The target is a type II toxin-antitoxin system RelE/ParE family toxin from the Bacteroidota/Chlorobiota group.

Target sequence: MSNLRKPIKVRLLKEAEEYFFAQSEKVQVKFHLAFDKVEAGHKGKWFEKLKGTDGLYEFRQSDHQKFYRVFAFWDSEERNTLIIGTHGFDKKSNKTPRKEIRKAEQIKRKYFETKISIK

Starting antibody Fv, numbered sequentially along each chain: VH: QVQLVQSGAEVKKPGASVKLSCKASGFIFSIFLMSWVRQAPGQGLEWMGEILASKGIINYAQKFQGRVTITADTSTSTAYMELSSLRSEDTAVYYCARPYGLPFLFYRRSEYFYLKSWGQGTLVTVSS VL: DIQMTQSPSSLSASVGDKVTITCHASQGISKSLAWYQQKPGKAPKPLIYAASKLASGVPSRFSGGGSGADYTLTISSLQPEDFATYYCQQTYSDQWTFGQGTKVEIK

This is the structural model for those sequences.
Amino acid sequence: MSNLRKPIKVRLLKEAEEYFFAQSEKVQVKFHLAFDKVEAGHKGKWFEKLKGTDGLYEFRQSDHQKFYRVFAFWDSEERNTLIIGTHGFDKKSNKTPRKEIRKAEQIKRKYFETKISIK
Amino acid sequence: QVQLVQSGAEVKKPGASVKLSCKASGFIFSIFLMSWVRQAPGQGLEWMGEILASKGIINYAQKFQGRVTITADTSTSTAYMELSSLRSEDTAVYYCARPYGLPFLFYRRSEYFYLKSWGQGTLVTVSS
Amino acid sequence: DIQMTQSPSSLSASVGDKVTITCHASQGISKSLAWYQQKPGKAPKPLIYAASKLASGVPSRFSGGGSGADYTLTISSLQPEDFATYYCQQTYSDQWTFGQGTKVEIK
């Protein structure tokens, strides 16, 4: 029932970071505000779970030129549930390409493998 | 269009303090880092510190710790830098600068950060 | 603090020359390095970030490279407007530091 007291944190992995900084500052602000909303526990069409995937979520932003996407997943092993951006891409169609989903799932697997070996 | 407009030149005596302002426009002031950098005559650039108003995060260069105070007023989109106990070697042009990109997403700095937008600079002269 | 050392401190070159400036960090900085150009009486302007990426609006004659602790800025064909002082800066730590600068004078 009650929400967690500590903030949810959003963190980008390197490929998502590279995508993010390649965008205009206006697009970066749009994602920043969306990340703020997730950290505050808000929900909306700008952040949804992708059905038929291994726990992937998608951040969604757009402007008059194109659609912007960043994949994410929850870090189930971290206190305060972290959202990890895996990578971003420009969406050209209504469907998320399967190759981008496979890439994001591979990055998620490597993240948890690396995290275990560090600890 | 991002603009950073700094306060005018100042002349100070040793031991005094100076407080400089940097008025920002063209971006959401509170969510970007604002940095202060100085340059003594004929010398190189020296980073003094930064502020992220939205998070209340302030980071000072170790050289200036204890003498520098960086603040911000989000209602006027203005950053301030105050330097106390002035000495002649504090004679310099003082710049405010804003990095490209948003630091919030990482809660720490990234290899992609660089000082993209600079104010025009404020000359502070410290002489007896 | 991470010390940044540029070489040379100054140089003179002719229009059309290839110019290379080096920057050495006192430790590895993982390509967290920017380059700036500064003309007399003006604020610095960014040229390069992340060691090798061009900042917006920077001519393609400028390039950056390197890794670990050693980095370079190259101007492939020097132009009259490239007369300036150039600074490297590490963005690796929470204590940003600049190199001492390299003054490029056109003969």

Every structure and binding effect described here is computed, and none has been measured.

## Trial 1: VL 94

Is VL Asp94Ile harmful or helpful? Helpful, by prediction, and it becomes the running best. Neither side chain at this CDR-L3 position holds a steady contact with the target. Elsewhere, VH Arg108 gains a salt bridge to target Glu17, so the benefit may be indirect.

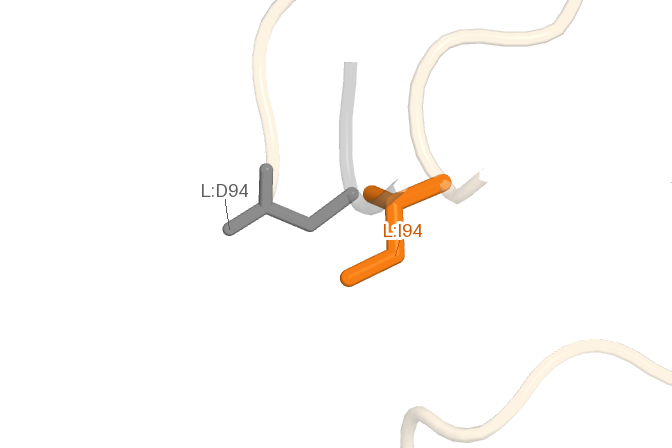
VL Asp94Ile, with the old side chain gray and the new one orange; target residues, blue in the close-ups, are too distant to appear here. Here and below, any dashes link polar atoms that lie close in one sampled model; the text goes by what most predictions agree on, which may be fewer bonds.

## Trial 2: VH 104, 106 and 108

Could VH Phe104Trp, Phe106Asn and Arg108His cost the binder some grip? Yes, the modelled grip loosens, and the running best stays. In CDR-H3, VH Phe104 packs against target Leu12 and Phe20. The larger tryptophan reaches further and hydrogen-bonds to the backbone of target Val10, but leaves Phe20. VH His108 loses the salt bridge to target Glu17, while VH 106 has no steady contact either way. Broader contact apparently fails to offset the losses.

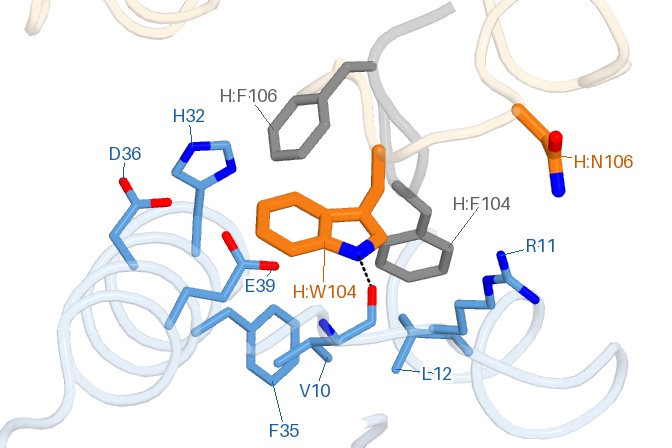
VH Phe104Trp and Phe106Asn near target Val10, Leu12, His32 and Phe35.

## Trial 3: VH 102, 107 and 113

Weaker or stronger: the binder with VH Leu102Pro, Tyr107Asp and Phe113Gln? Stronger, as predicted, and all three carry forward. Proline keeps leucine's packing against target Gln28, Val29 and His32. Hydrogen bonds from VH 102 and Tyr100 to target Gln28 disappear, but the VH Pro103 backbone gains one to target His32. VH Gln113 gives up packing on target Phe21, and VH 107 has no steady contact before or after. Adjacent prolines may stiffen CDR-H3 usefully, though no mutation is isolated here.

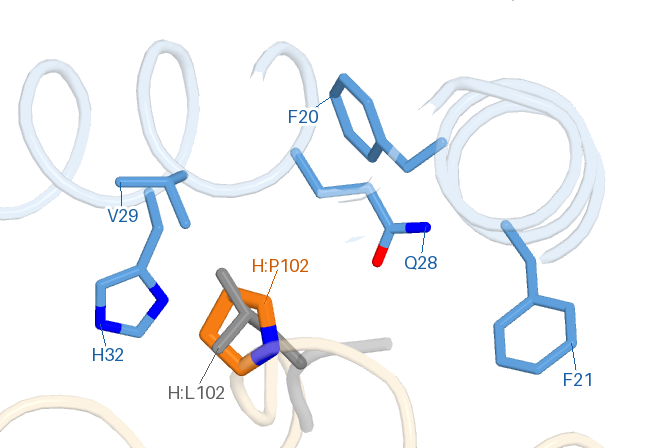
VH Leu102Pro beside target Gln28, Val29 and His32.

## Trial 4: VH 55, 104 and 106

Do VH Lys55Arg, Phe104Leu and Phe106Tyr damage binding? They don't; predicted binding is about level, and none is kept. In CDR-H2, arginine preserves lysine's positive charge and its salt bridges to target Asp36 and Glu39. VH Leu104 still packs against target Leu12, Phe20 and Phe35, but not Gln28 or His32. VH Tyr106 turns a glancing contact with target His32 into a hydrogen bond, without evident net gain.

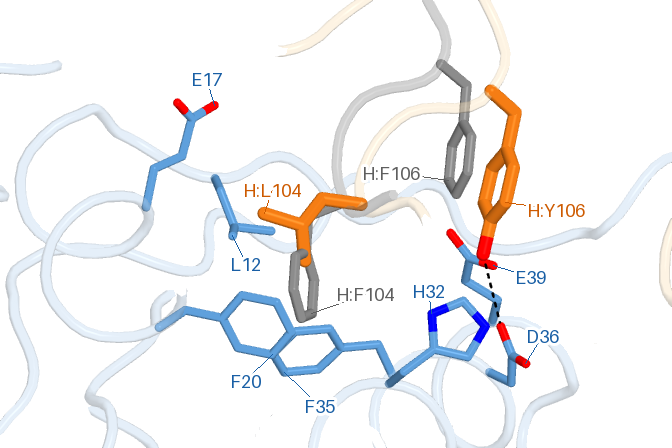
VH Phe104Leu and Phe106Tyr near target Leu12, Phe20, His32 and Phe35.

## Trial 5: VH 102, 103 and 110

Are VH Pro102Leu, Pro103Asn and Ser110Asn harmful or helpful? Harmful in the model, so they are dropped. VH Leu102 recovers its backbone hydrogen bond to target Gln28, but VH Asn103 loses the one to target His32. VH 110 trades a hydrogen bond with target Glu17 for packing on Phe21. Removing both prolines may also leave the loop too flexible.

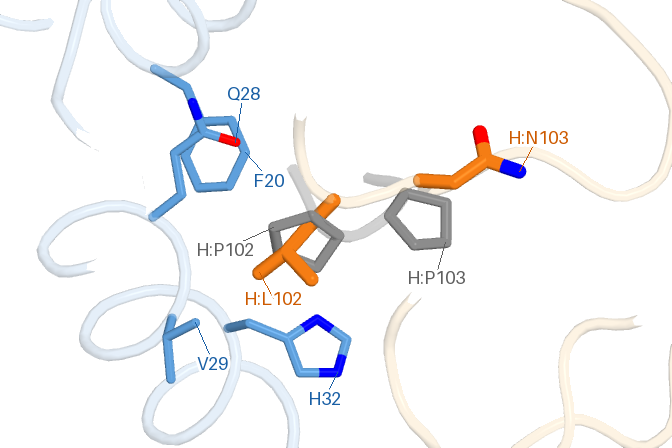
VH Pro102Leu and Pro103Asn near target Gln28, Val29 and His32.

## Trial 6: VH 104

Could VH Phe104Leu alone cost the binder some grip? No, the computed grip stays about as before, and the running best is unchanged. Leucine keeps target Leu12, Phe20 and Phe35, adds Phe21, and lets go of Gln28 and His32. VH Tyr100 meanwhile packs against target Gln28 and hydrogen-bonds to it. This hydrophobic patch seems not to require an aromatic partner.

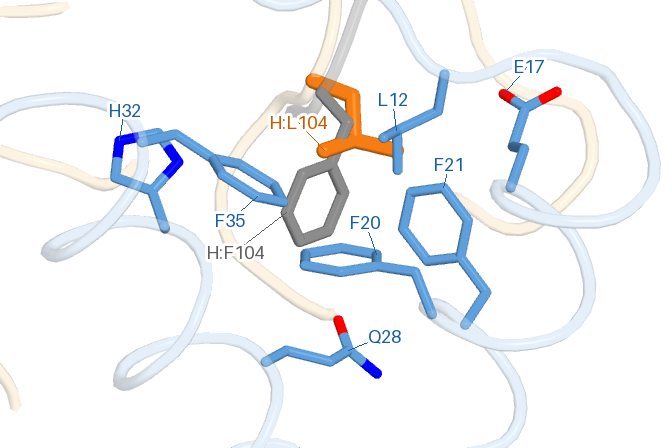
VH Phe104Leu among target Leu12, Phe20, Phe21 and Phe35.

## Trial 7: VH 31 and 100, VL 49

Weaker or stronger: the binder with VH Ile31Gln, VH Tyr100Met and VL Tyr49Leu? Weaker, by prediction, and the set is discarded. In CDR-H1, VH 31 keeps target Leu33 but shifts from His32 to Val29, placing a polar group against nonpolar residues. VH 100 moves from target Glu25 to Phe21, and the VH Gly101 backbone loses its hydrogen bond to Glu25. Framework position VL 49 has no steady contact either way. New salt bridges, from VH Asp107 to target Arg11 and VH Lys116 to target Glu25, apparently cannot compensate.

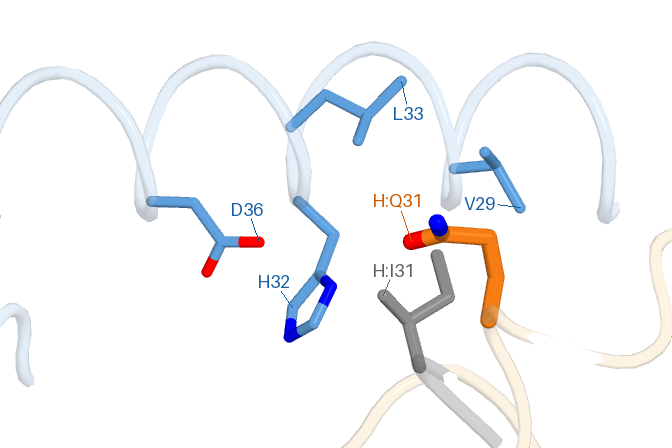
VH Ile31Gln near target Val29, His32 and Leu33.

## Trial 8: VH 32, 55, 106 and 114

Do VH Phe32Ile, Lys55Ser, Phe106Val and Tyr114Asp damage binding? They do; predicted binding suffers badly, and the running best stands. The variant cannot be placed reliably on the target, so only the old contacts offer clues. VH Phe32 packs against target Glu25 and Val29, and VH Lys55 pairs with target Asp36 and Glu39, which uncharged serine could not do. VH Phe106 only grazes target His32, and VH Tyr114 has no steady contact. Losing the charge pairs and ring packing is a plausible cause.

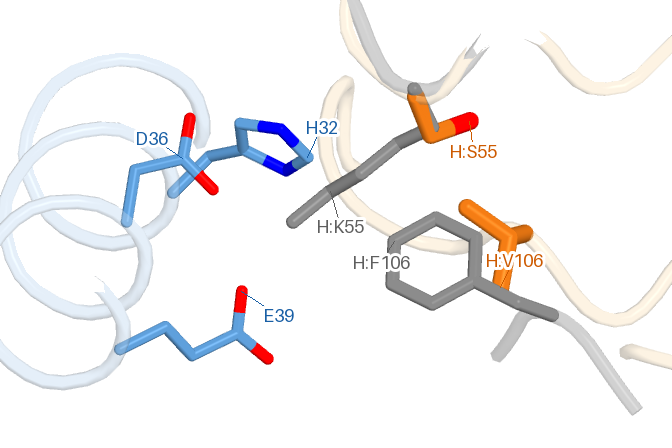
VH Phe106Val and Lys55Ser, overlaid on the earlier pose, near target His32, Asp36 and Glu39.

## Trial 9: VH 101 and 110, VL 49

Are VH Gly101Asp, VH Ser110Thr and VL Tyr49Gly harmful or helpful? Very harmful, the model suggests, with no trustworthy pose, and none is kept. The VH Gly101 backbone hydrogen-bonds to target Glu25, so aspartate could bring both crowding and charge repulsion. Threonine adds a branch where VH Ser110 hydrogen-bonds to target Glu17. VL Tyr49 has no steady target contact, but may support the binder's loops.

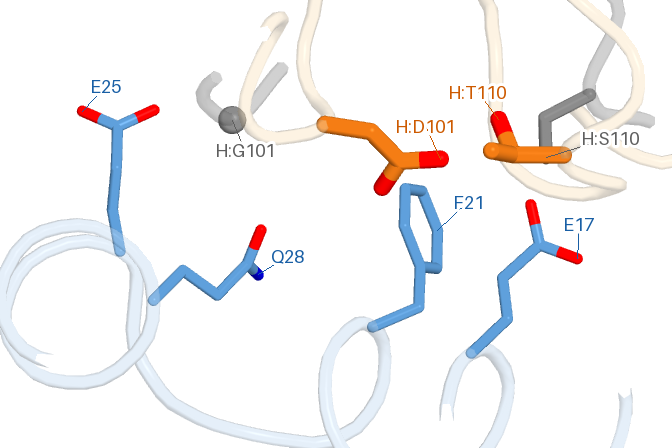
VH Gly101Asp and Ser110Thr, overlaid on the earlier pose, near target Glu17, Phe21 and Glu25.

## Trial 10: VH 31, 32, 105 and 112

Could VH Ile31Thr, Phe32Met, Leu105Ser and Tyr112Asn cost the binder some grip? Yes, the predicted grip loosens greatly, and the set is dropped. How this variant would sit is uncertain. In the running best, VH Ile31 and Phe32 cover target Glu25, Val29, His32 and Leu33, VH Tyr112 rests against target Glu17 and Phe21, and VH Leu105 brushes target Leu12 and Glu17. Stripping rings and hydrophobic bulk from several places probably removes too much packing.

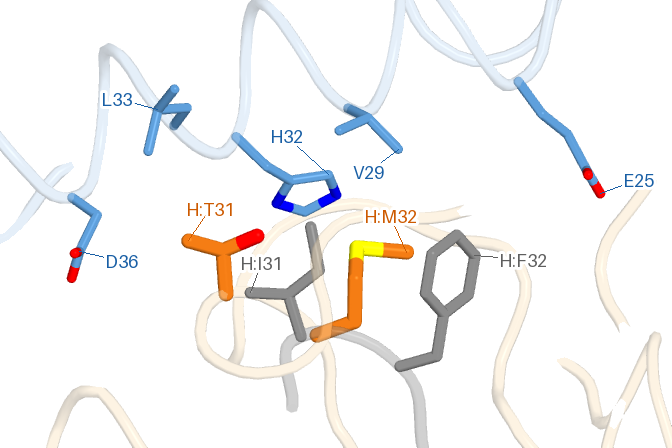
VH Ile31Thr and Phe32Met near target Glu25, Val29, His32 and Leu33.

## Trial 11: VH 105, 106, 112 and 116

Weaker or stronger: the binder with VH Leu105Asn, Phe106Tyr, Tyr112Phe and Lys116Asp? Stronger in the model, giving a new running best. VH Phe112 keeps a ring against target Glu17 and Phe21 and adds Glu18, while VH 105 and 106 still touch the target only lightly. VH Asp116 brings a like charge near target Glu25, and VH Gly101 loses its hydrogen bond to that residue. However, VH Tyr100 gains hydrogen bonds to target Gln28 and the Phe21 backbone. Better seating around target Phe21 may outweigh the costs, though the credit cannot be divided.

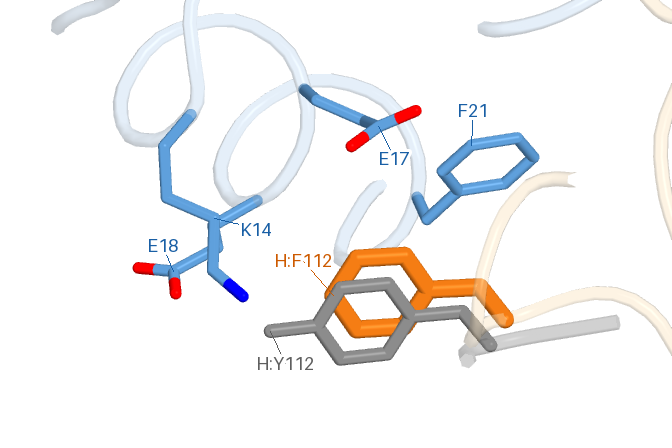
VH Tyr112Phe beside target Glu17, Glu18 and Phe21.

## Trial 12: VH 100, 101 and 112

Do VH Tyr100Gln, Gly101Ala and Phe112Leu damage binding? They do; computed binding falls sharply, and the running best holds. VH Gln100 loses tyrosine's hydrogen bonds and only skims target Phe21. VH Ala101 now packs against that ring, but VH Leu112 loses target Glu18 and VH Pro102 leaves target Gln28. Taking both aromatic partners away from target Phe21 is a likely explanation.

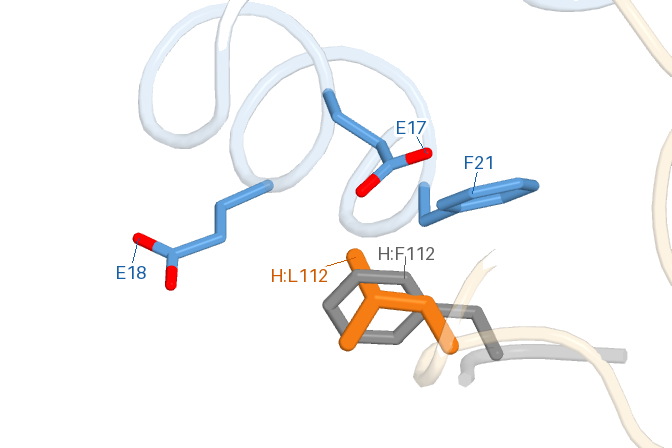
VH Phe112Leu beside target Glu17, Glu18 and Phe21.

## Trial 13: VH 102

Is VH Pro102Leu alone harmful or helpful? Harmful, by prediction, so proline stays. Both residues pack against target Gln28 and His32, but leucine swaps Phe20 for Val29. It also gains a backbone hydrogen bond to target Gln28, and the like-charge contact between VH Asp116 and target Glu25 disappears. Since the design still fares worse, proline's value probably lies in shaping the loop or reaching target Phe20.

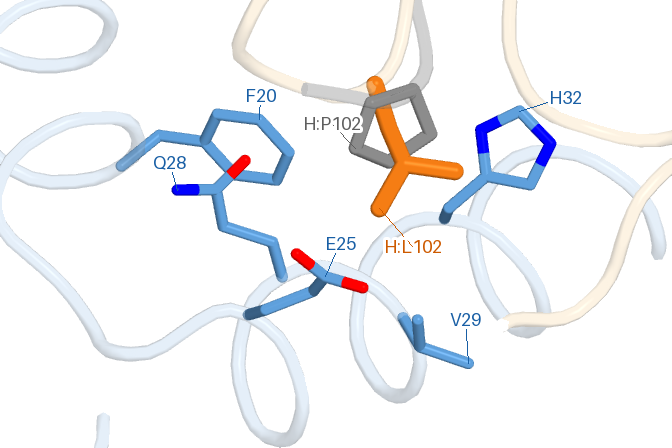
VH Pro102Leu near target Phe20, Gln28, Val29 and His32.

## Trial 14: VH 34, 55 and 104

Could VH Met34Ile, Lys55Arg and Phe104Leu cost the binder some grip? No, the modelled grip tightens, and this becomes the running best. VH Arg55 keeps the salt bridges to target Asp36 and Glu39. VH Leu104 retains target Leu12, Phe20 and Phe21 while exchanging charged Glu17 for nonpolar Phe35, and VH Asp116 no longer lies close to target Glu25. VH 34, in CDR-H1, has no steady contact either way. The other two mutations made little difference earlier, so the gain may come from VH Ile34 acting indirectly or from the changed surroundings.

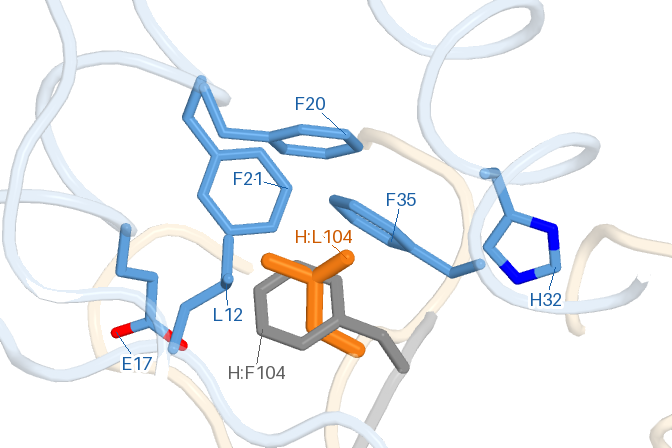
VH Phe104Leu among target Leu12, Phe20, Phe21 and Phe35.

## Trial 15: VH 55, 100 and 101

Weaker or stronger: the binder with VH Arg55Gly, Tyr100Arg and Gly101Tyr? Much weaker, as computed, and none carries forward. Glycine abandons the salt bridges to target Asp36 and Glu39. VH Arg100 loses tyrosine's packing and hydrogen bonds, merely brushing target Glu25 and Gln28. VH Tyr101 packs against target Phe21 and Gln28, but VH Pro102 loses target Phe20 and Gln28, suggesting that the added bulk displaces the loop.

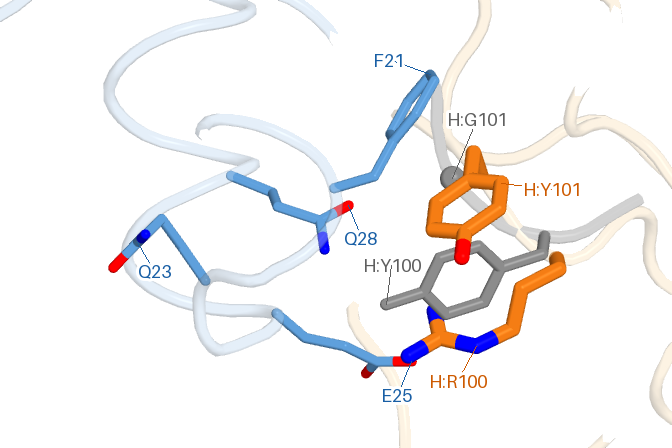
VH Tyr100Arg and Gly101Tyr near target Phe21, Glu25 and Gln28.

## Trial 16: VH 100, 102 and 104

Do VH Tyr100Phe, Pro102Leu and Leu104Phe damage binding? They do; predicted binding suffers, and the running best remains. Lacking the hydroxyl, VH Phe100 makes no hydrogen bonds and only grazes target Phe21 and Gln28. VH Leu102 loses target Phe20, and VH Phe104 loses both Phe20 and Phe21. New hydrogen bonds from VH Asn105 and Arg108 to the target Leu12 backbone, and from Asn105 to target Glu17, seem a poor exchange for that packing.

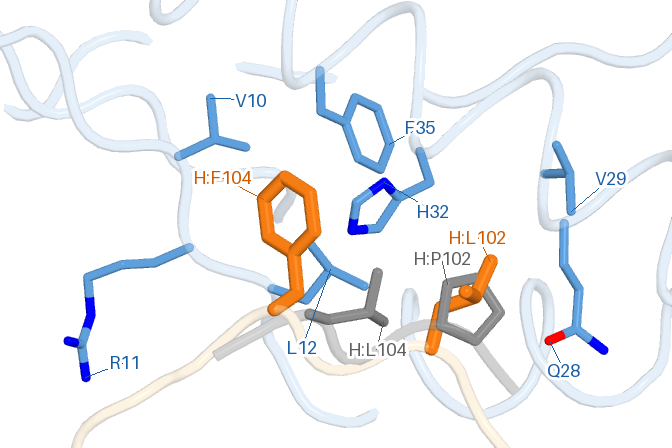
VH Leu104Phe and Pro102Leu near target Leu12, Gln28, His32 and Phe35.

## Trial 17: VH 100, 102 and 104

Are VH Tyr100Arg, Pro102Lys and Leu104Glu harmful or helpful? Harmful in the prediction, and they are dropped. VH Arg100 keeps tyrosine's contacts with target Phe21 but loses Gln28. VH Lys102 replaces proline's packing with a backbone hydrogen bond to target His32. VH Glu104 leaves the hydrophobic patch for target Val10 and Arg11, near the like charge of Glu17. VH Pro103 moves onto target Leu12 and Phe20, but charged residues appear ill suited to this surface.

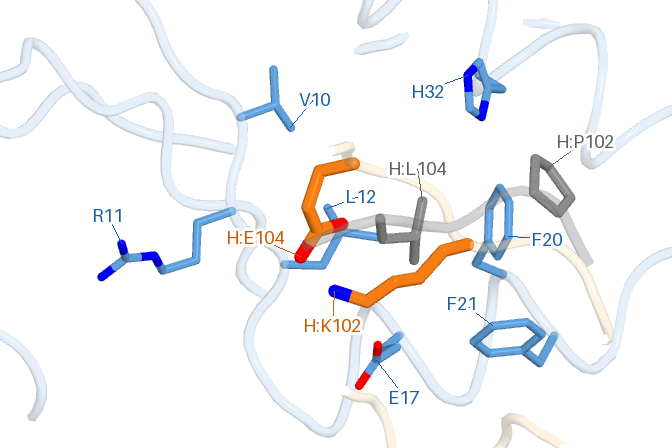
VH Leu104Glu and Pro102Lys near target Val10, Arg11, Glu17 and His32.

## What this target wants

The overall best is the design from trial 14, with a confidently modelled interface and far better predicted binding than the start. It carries VL Asp94Ile and VH Met34Ile, Lys55Arg, Leu102Pro, Phe104Leu, Leu105Asn, Phe106Tyr, Tyr107Asp, Tyr112Phe, Phe113Gln and Lys116Asp.

Final sequence: VH: QVQLVQSGAEVKKPGASVKLSCKASGFIFSIFLISWVRQAPGQGLEWMGEILASRGIINYAQKFQGRVTITADTSTSTAYMELSSLRSEDTAVYYCARPYGPPLNYDRRSEFQYLDSWGQGTLVTVSS VL: DIQMTQSPSSLSASVGDKVTITCHASQGISKSLAWYQQKPGKAPKPLIYAASKLASGVPSRFSGGGSGADYTLTISSLQPEDFATYYCQQTYSIQWTFGQGTKVEIK

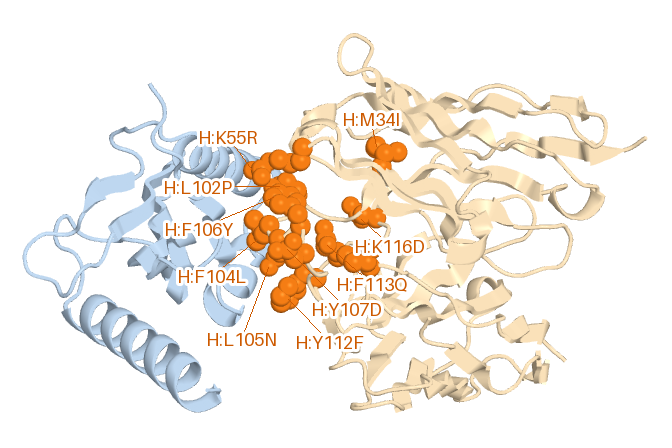
The final complex, with the target pale blue, the binder pale orange and side chains changed from the start as orange spheres.

The predictions favor a CDR-H3 that covers the target's hydrophobic patch of Leu12, Phe20, Phe21 and Phe35. That means proline at VH 102, the best-isolated preference, beside Pro103, and leucine or phenylalanine at VH 104. Around target Phe21, they favor tyrosine at VH 100, glycine at 101 and an aromatic ring at 112. Hydrophobic VH Ile31 and Phe32 cover the target helix around Val29.

At the rim, the favored design matches charges: arginine or lysine at VH 55 for target Asp36 and Glu39, VH Arg98 for target Glu25, VH Asp107 for target Arg11, and VH Glu111 for target Lys14. VH Ser110 hydrogen-bonds to target Glu17.

Although most evidence comes from combined mutations, the predictions argue against neutralizing VH 55, enlarging VH 101, removing the rings beside target Phe21, putting charge at VH 102 or 104, and trading central packing for extra hydrogen bonds.